Nanobody substitutions at the surface of a DUF3253 protein

The target was a DUF3253 domain-containing protein from Alphaproteobacteria.

Target sequence: MTDMETPEGKSPAKDDPVAVAILGALANVSSLSFKDIAVHIAEHRRRPKDGPELWKRYLNAVKQQAVFLARQGRVEIIRKGEVADPNDFKGIVRLRLAQKKPK

Starting nanobody, numbered sequentially along the chain: EVQLVESGGGLVQPGGSLTLSCAASGFTVSDYDMAWYRQAPGKKRELVAGIYSRGTTFYDDSVKGRFTISRDNAKNSVYLQMNSLRAEDTAVYYCARWNIFGPGSGNSVWGQGTLVTVSS

All structures and effects on binding were predicted by computer, not measured.

1. Tyr52Thr was predicted to destabilize the complex severely relative to the parent, meaning the best design so far, here the starting nanobody. In the binder's CDR2, Tyr52 had hydrogen-bonded to target His40 and rested against both His40 and Glu43. The mutant could not be placed reliably on the target. Threonine retains a hydroxyl, but it was probably too short to stand in for the tyrosine ring.

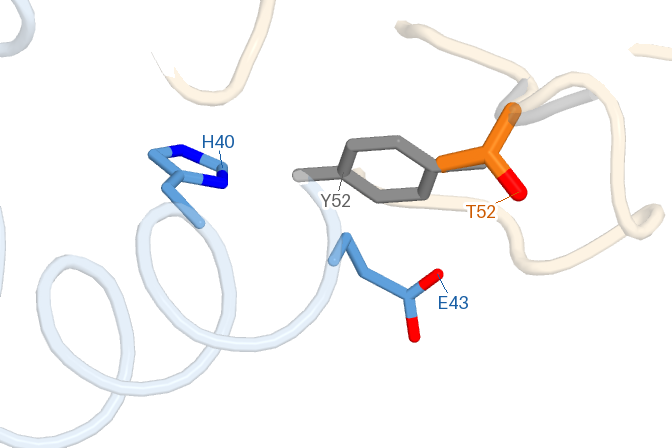
Tyr52Thr overlaid on the parent's pose near target His40 and Glu43, with the old side chain in gray, the new one in orange and target residues in blue. The close-ups each come from a single predicted structure, whose polar contacts are dashed; the discussion ignores those that don't recur across predictions.

2. With Arg54Lys, predicted affinity was lower. This CDR2 arginine had formed a salt bridge with target Glu43 and lain against target Arg46, despite the positive charge on both arginines. No dependable binding geometry emerged for the mutant. Because lysine is also positive, the result suggested that arginine's reach or its flat guanidinium group mattered beyond charge.

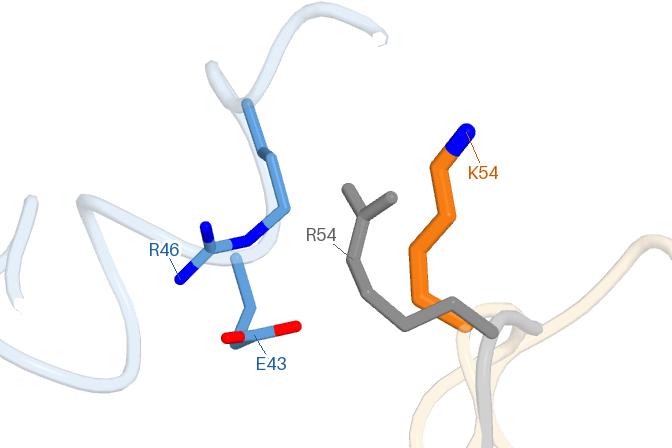
Arg54Lys with target Glu43 and Arg46.

3. Tyr52Phe reduced predicted binding. The substitution kept the ring that had touched target His40 and Glu43 but removed the hydroxyl, tyrosine's means of hydrogen bonding to His40. The mutant's position on the target was uncertain, so the loss of that bond was a plausible cause rather than a demonstrated one.

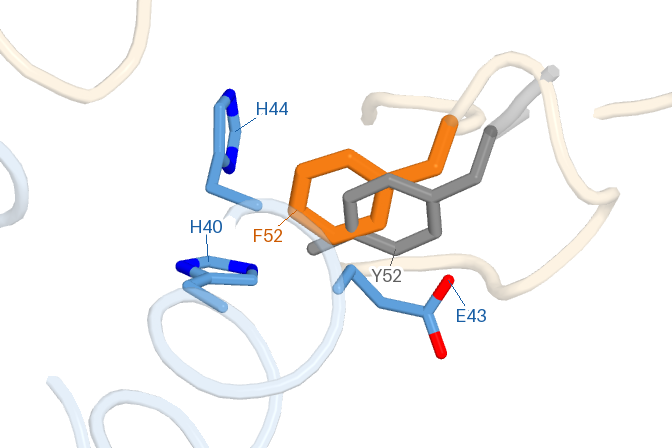
Tyr52Phe beside target His40, Glu43 and His44.

4. Tyr52Asn was predicted to destabilize the complex. Asparagine can form hydrogen bonds, but it lacks the broad face that tyrosine had presented to target His40 and Glu43, and the model found no convincing fit. Taken with the threonine and phenylalanine mutants, this implied that neither a small polar group nor a ring alone could replace tyrosine.

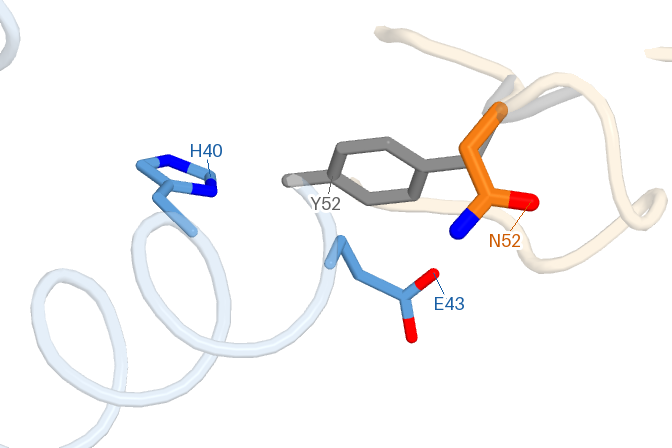
Tyr52Asn superimposed on the parent's pose, with target His40 and Glu43.

5. For Ser53Arg, predicted affinity was higher. Neither serine nor arginine at this CDR2 position made a persistent contact with the target, so the contacts did not explain the gain. An effect on loop shape or longer-range electrostatics was possible. This mutant became the parent.

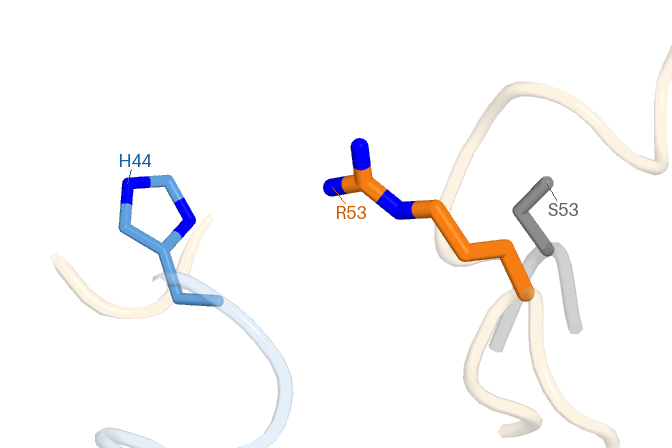
Ser53Arg shown with target His44.

6. Ile100Gln sharply reduced predicted binding. In the parent's CDR3, Ile100 had leaned on target His40 while its backbone hydrogen-bonded to that of target Ala25. The mutant had no trustworthy bound arrangement. Glutamine offers the same backbone groups, so the likelier problem was the exchange of a branched, hydrophobic side chain for a flexible, polar one beside the histidine ring.

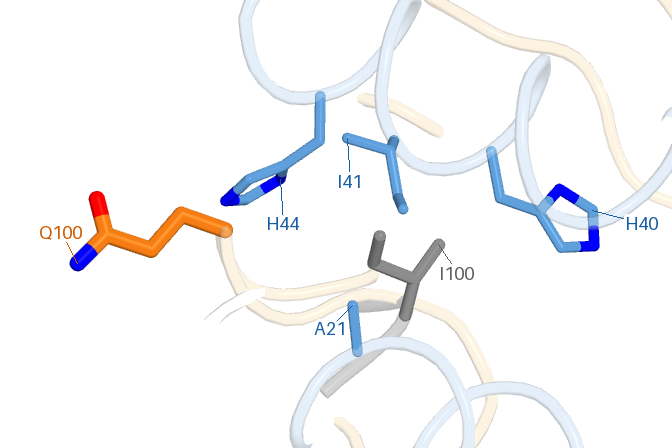
Ile100Gln overlaid on the parent's pose, with target Ala21, His40, Ile41 and His44.

7. Predicted affinity was far lower with Arg54Asp. In this parent, binder Arg54 still lay against target Arg46, although its salt bridge to Glu43 was no longer evident. An acid might have been expected to turn repulsion from Arg46 into attraction, yet the mutant could not be positioned with confidence. Since lysine had also lost ground, a reasonable inference was that close contact between the arginines, whose flat ends can stack, counted for more than the sign of the charge.

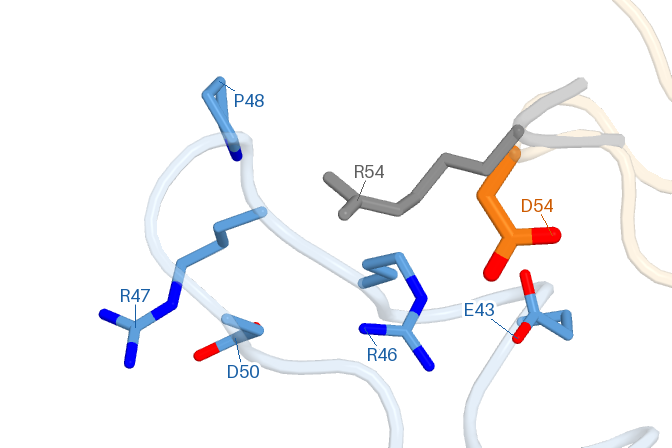
Arg54Asp placed on the parent's pose, with target Glu43, Arg46, Arg47, Pro48 and Asp50.

8. Asn99Pro was predicted to destabilize the complex. Asn99 in CDR3 had made no lasting contact with the target, and proline only grazed target Gly24. The nanobody also shifted, and its Phe58 lost contact with target His40. Proline restricts the backbone and removes an amide hydrogen, so a change in loop shape may have spread across the interface.

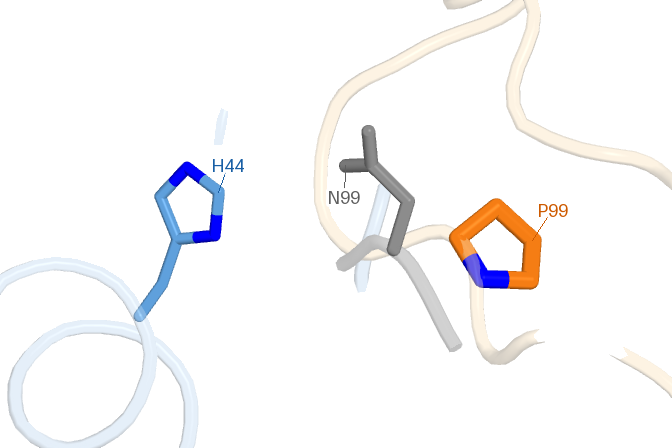
Asn99Pro shown with target His44.

9. With Asn99Met, predicted binding was greatly reduced. The asparagine had no regular target contact to lose, and the mutant's placement was unresolved, leaving no direct explanation. Because both proline and methionine had fared poorly, Asn99 may have helped to arrange its CDR3 neighbours Trp98, Ile100 and Phe101, which did touch the target.

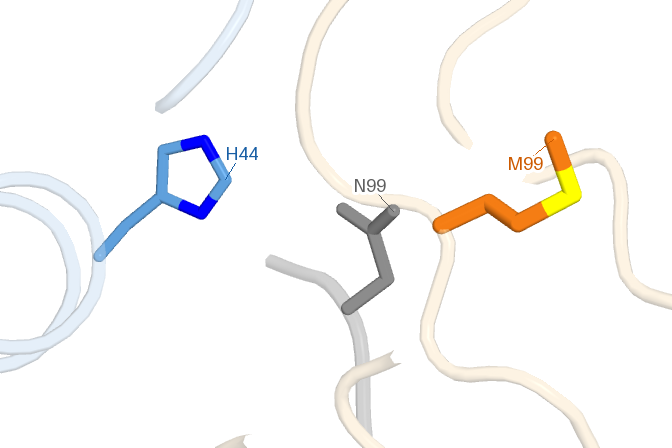
Asn99Met shown with target His44.

10. Trp98Thr lowered predicted affinity. The large indole of binder Trp98 had pressed against target His40, whereas threonine kept no stable hold on the target. Binder Phe58 and Ile100 also lost contact with His40, and binder Phe101 left target Ala21 while picking up target Leu32. The tryptophan therefore seemed to support a whole cluster of side chains around the histidine.

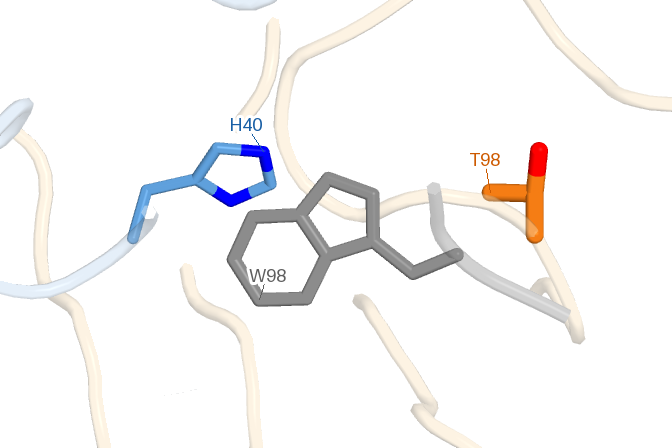
Trp98Thr beside target His40.

11. The Phe58Tyr substitution was predicted to destabilize the complex. Phe58 in CDR2 had touched target Leu32, Asp36 and His40. Tyrosine stayed against Asp36 and His40 and added a hydrogen bond to Asp36, but it no longer met Leu32. The nanobody moved, and its Arg54 came away from target Arg46. The new bond apparently did not repay the lost packing.

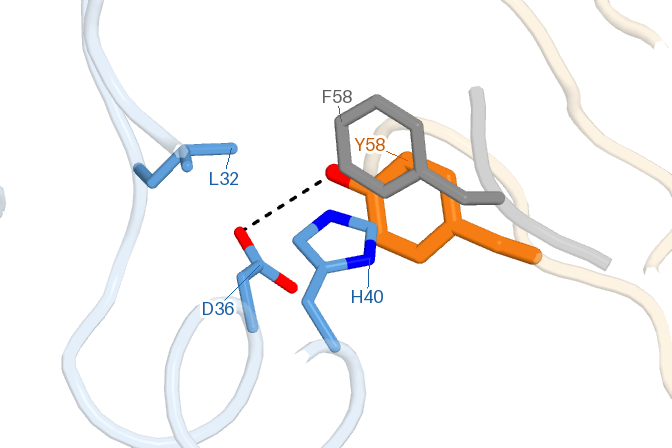
Phe58Tyr with target Leu32, Asp36 and His40.

12. Tyr52Phe, now made in the parent carrying Arg53, strongly reduced predicted binding. Phenylalanine still touched target His40 and Glu43 and also reached Val39, but the hydrogen bond to His40 was gone. As the nanobody changed position, its Asp60 gained a salt bridge with target Arg94, while its Phe58 lost target Leu32 and His40. This supported the idea that the tyrosine hydroxyl helped to hold CDR2 in register.

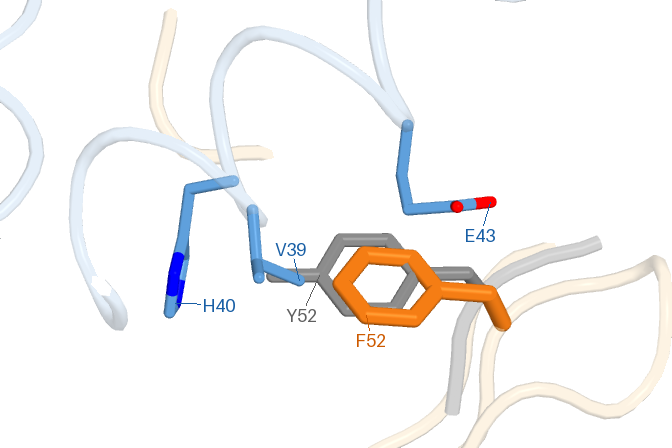
Tyr52Phe beside target Val39, His40 and Glu43.

13. For Phe58Ile, predicted affinity was much lower. The parent's ring had spanned target Leu32, Asp36 and His40, and no reliable complex was obtained without it. Isoleucine is hydrophobic too, but it is branched and shorter, which suggested that this patch called for a broad, flat side chain.

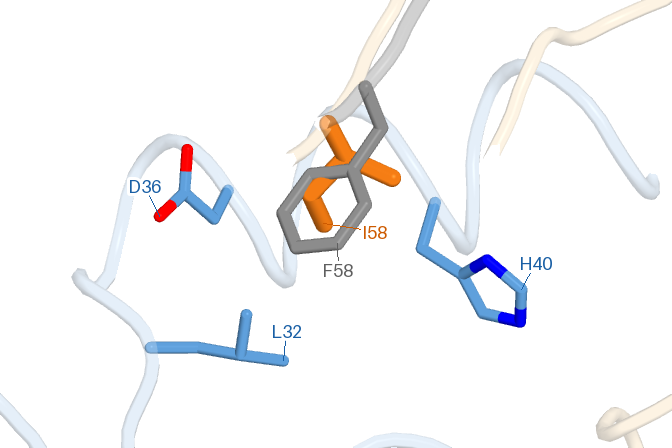
Phe58Ile with target Leu32, Asp36 and His40.

14. Phe58His was predicted to destabilize the complex greatly. Histidine kept a flat ring at the position facing target Leu32, Asp36 and His40, though a smaller and more polar one, and the mutant's binding geometry remained uncertain. Together, the tyrosine, isoleucine and histidine mutants pointed to a need for a side chain both aromatic and nonpolar.

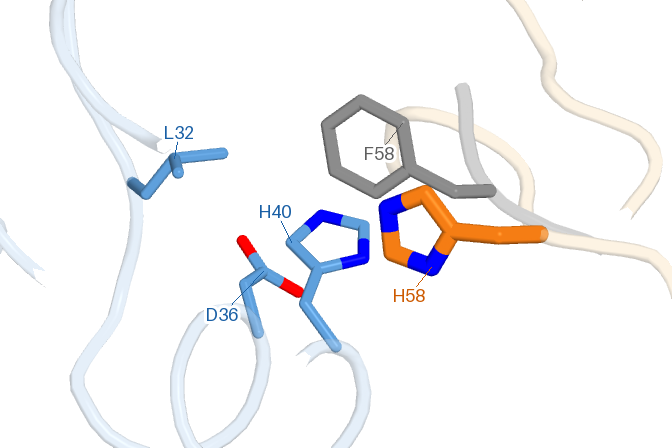
Phe58His with target Leu32, Asp36 and His40.

15. Thr56Ser improved predicted binding. In CDR2, threonine had simply rested against target Glu43, whereas serine formed a hydrogen bond with it. Removing the methyl group may have freed the hydroxyl to turn toward the carboxylate. The substitution was carried forward with Ser53Arg in the new parent.

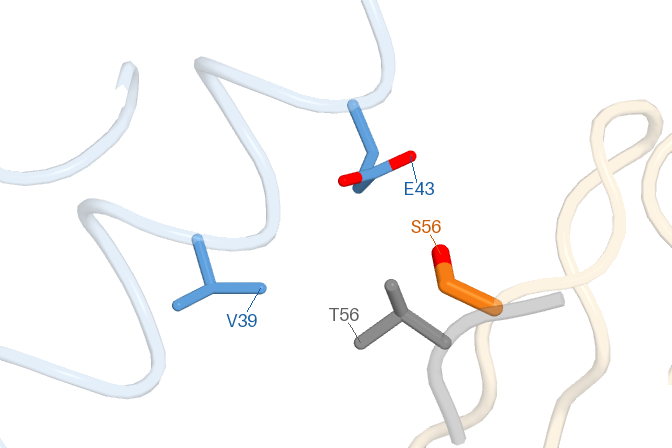
Thr56Ser near target Val39 and Glu43.

16. Asp33His was predicted to stabilize the complex. Asp33 in CDR1 had made no consistent target contact, while histidine lightly brushed target Glu43 and His44, and binder Tyr52 gained a contact with target Val39. Histidine's own contacts were faint, so the benefit may have come from removing a negative charge near Glu43 or from better seating of Tyr52. The substitution was kept.

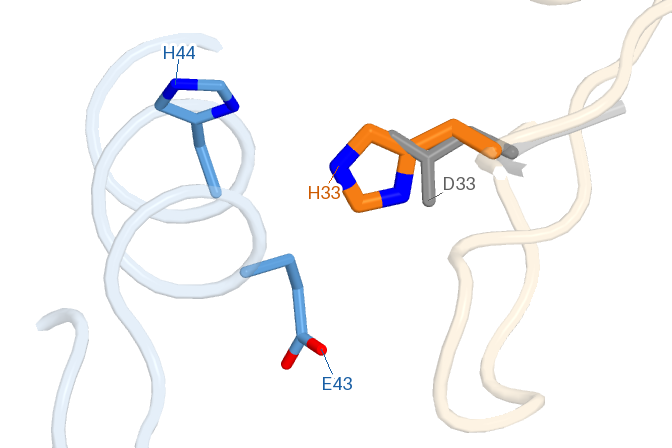
Asp33His near target Glu43 and His44.

The best design overall was Asp33His + Ser53Arg + Thr56Ser. Its predicted affinity was far higher than that of the starting nanobody, and its interface was modelled with confidence.

Final sequence: EVQLVESGGGLVQPGGSLTLSCAASGFTVSDYHMAWYRQAPGKKRELVAGIYRRGSTFYDDSVKGRFTISRDNAKNSVYLQMNSLRAEDTAVYYCARWNIFGPGSGNSVWGQGTLVTVSS

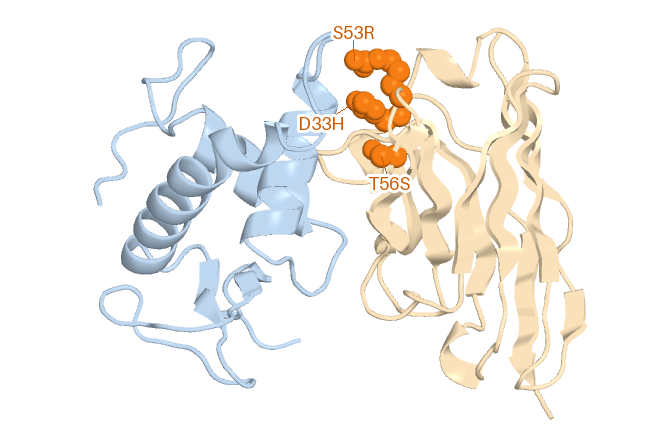
The whole final complex, with the target in pale blue, the binder in pale orange and the side chains of Asp33His + Ser53Arg + Thr56Ser as orange spheres.

The predictions favored a binder that surrounded target His40 with aromatic and hydrophobic side chains: Tyr52, Phe58, Trp98, Ile100 and Phe101. Binder position 52 did best with both ring and hydroxyl, 58 with a nonpolar aromatic ring, 98 with a bulky indole and 100 with a hydrophobic side chain. Arginine was preferred at binder position 54, against target Arg46. Binder Phe101 also reached target Ala21, Ile41 and His44. From the framework, Tyr37 and the backbone hydrogen bonds involving Arg45 and Leu47 held target Asn28, and Asp61 paired with target Arg94. Neither Phe101 nor these framework residues were varied, so their preferences remained untested.

The predicted gains came from around this core, with histidine at binder position 33 and serine at 56, both near target Glu43, and arginine at 53 for reasons the contacts did not reveal. The predictions argued against shrinking the core side chains or making them more polar, removing the hydroxyl of Tyr52, replacing Arg54 on the basis of charge alone, and treating Asn99 as free to change because it lacked a lasting target contact.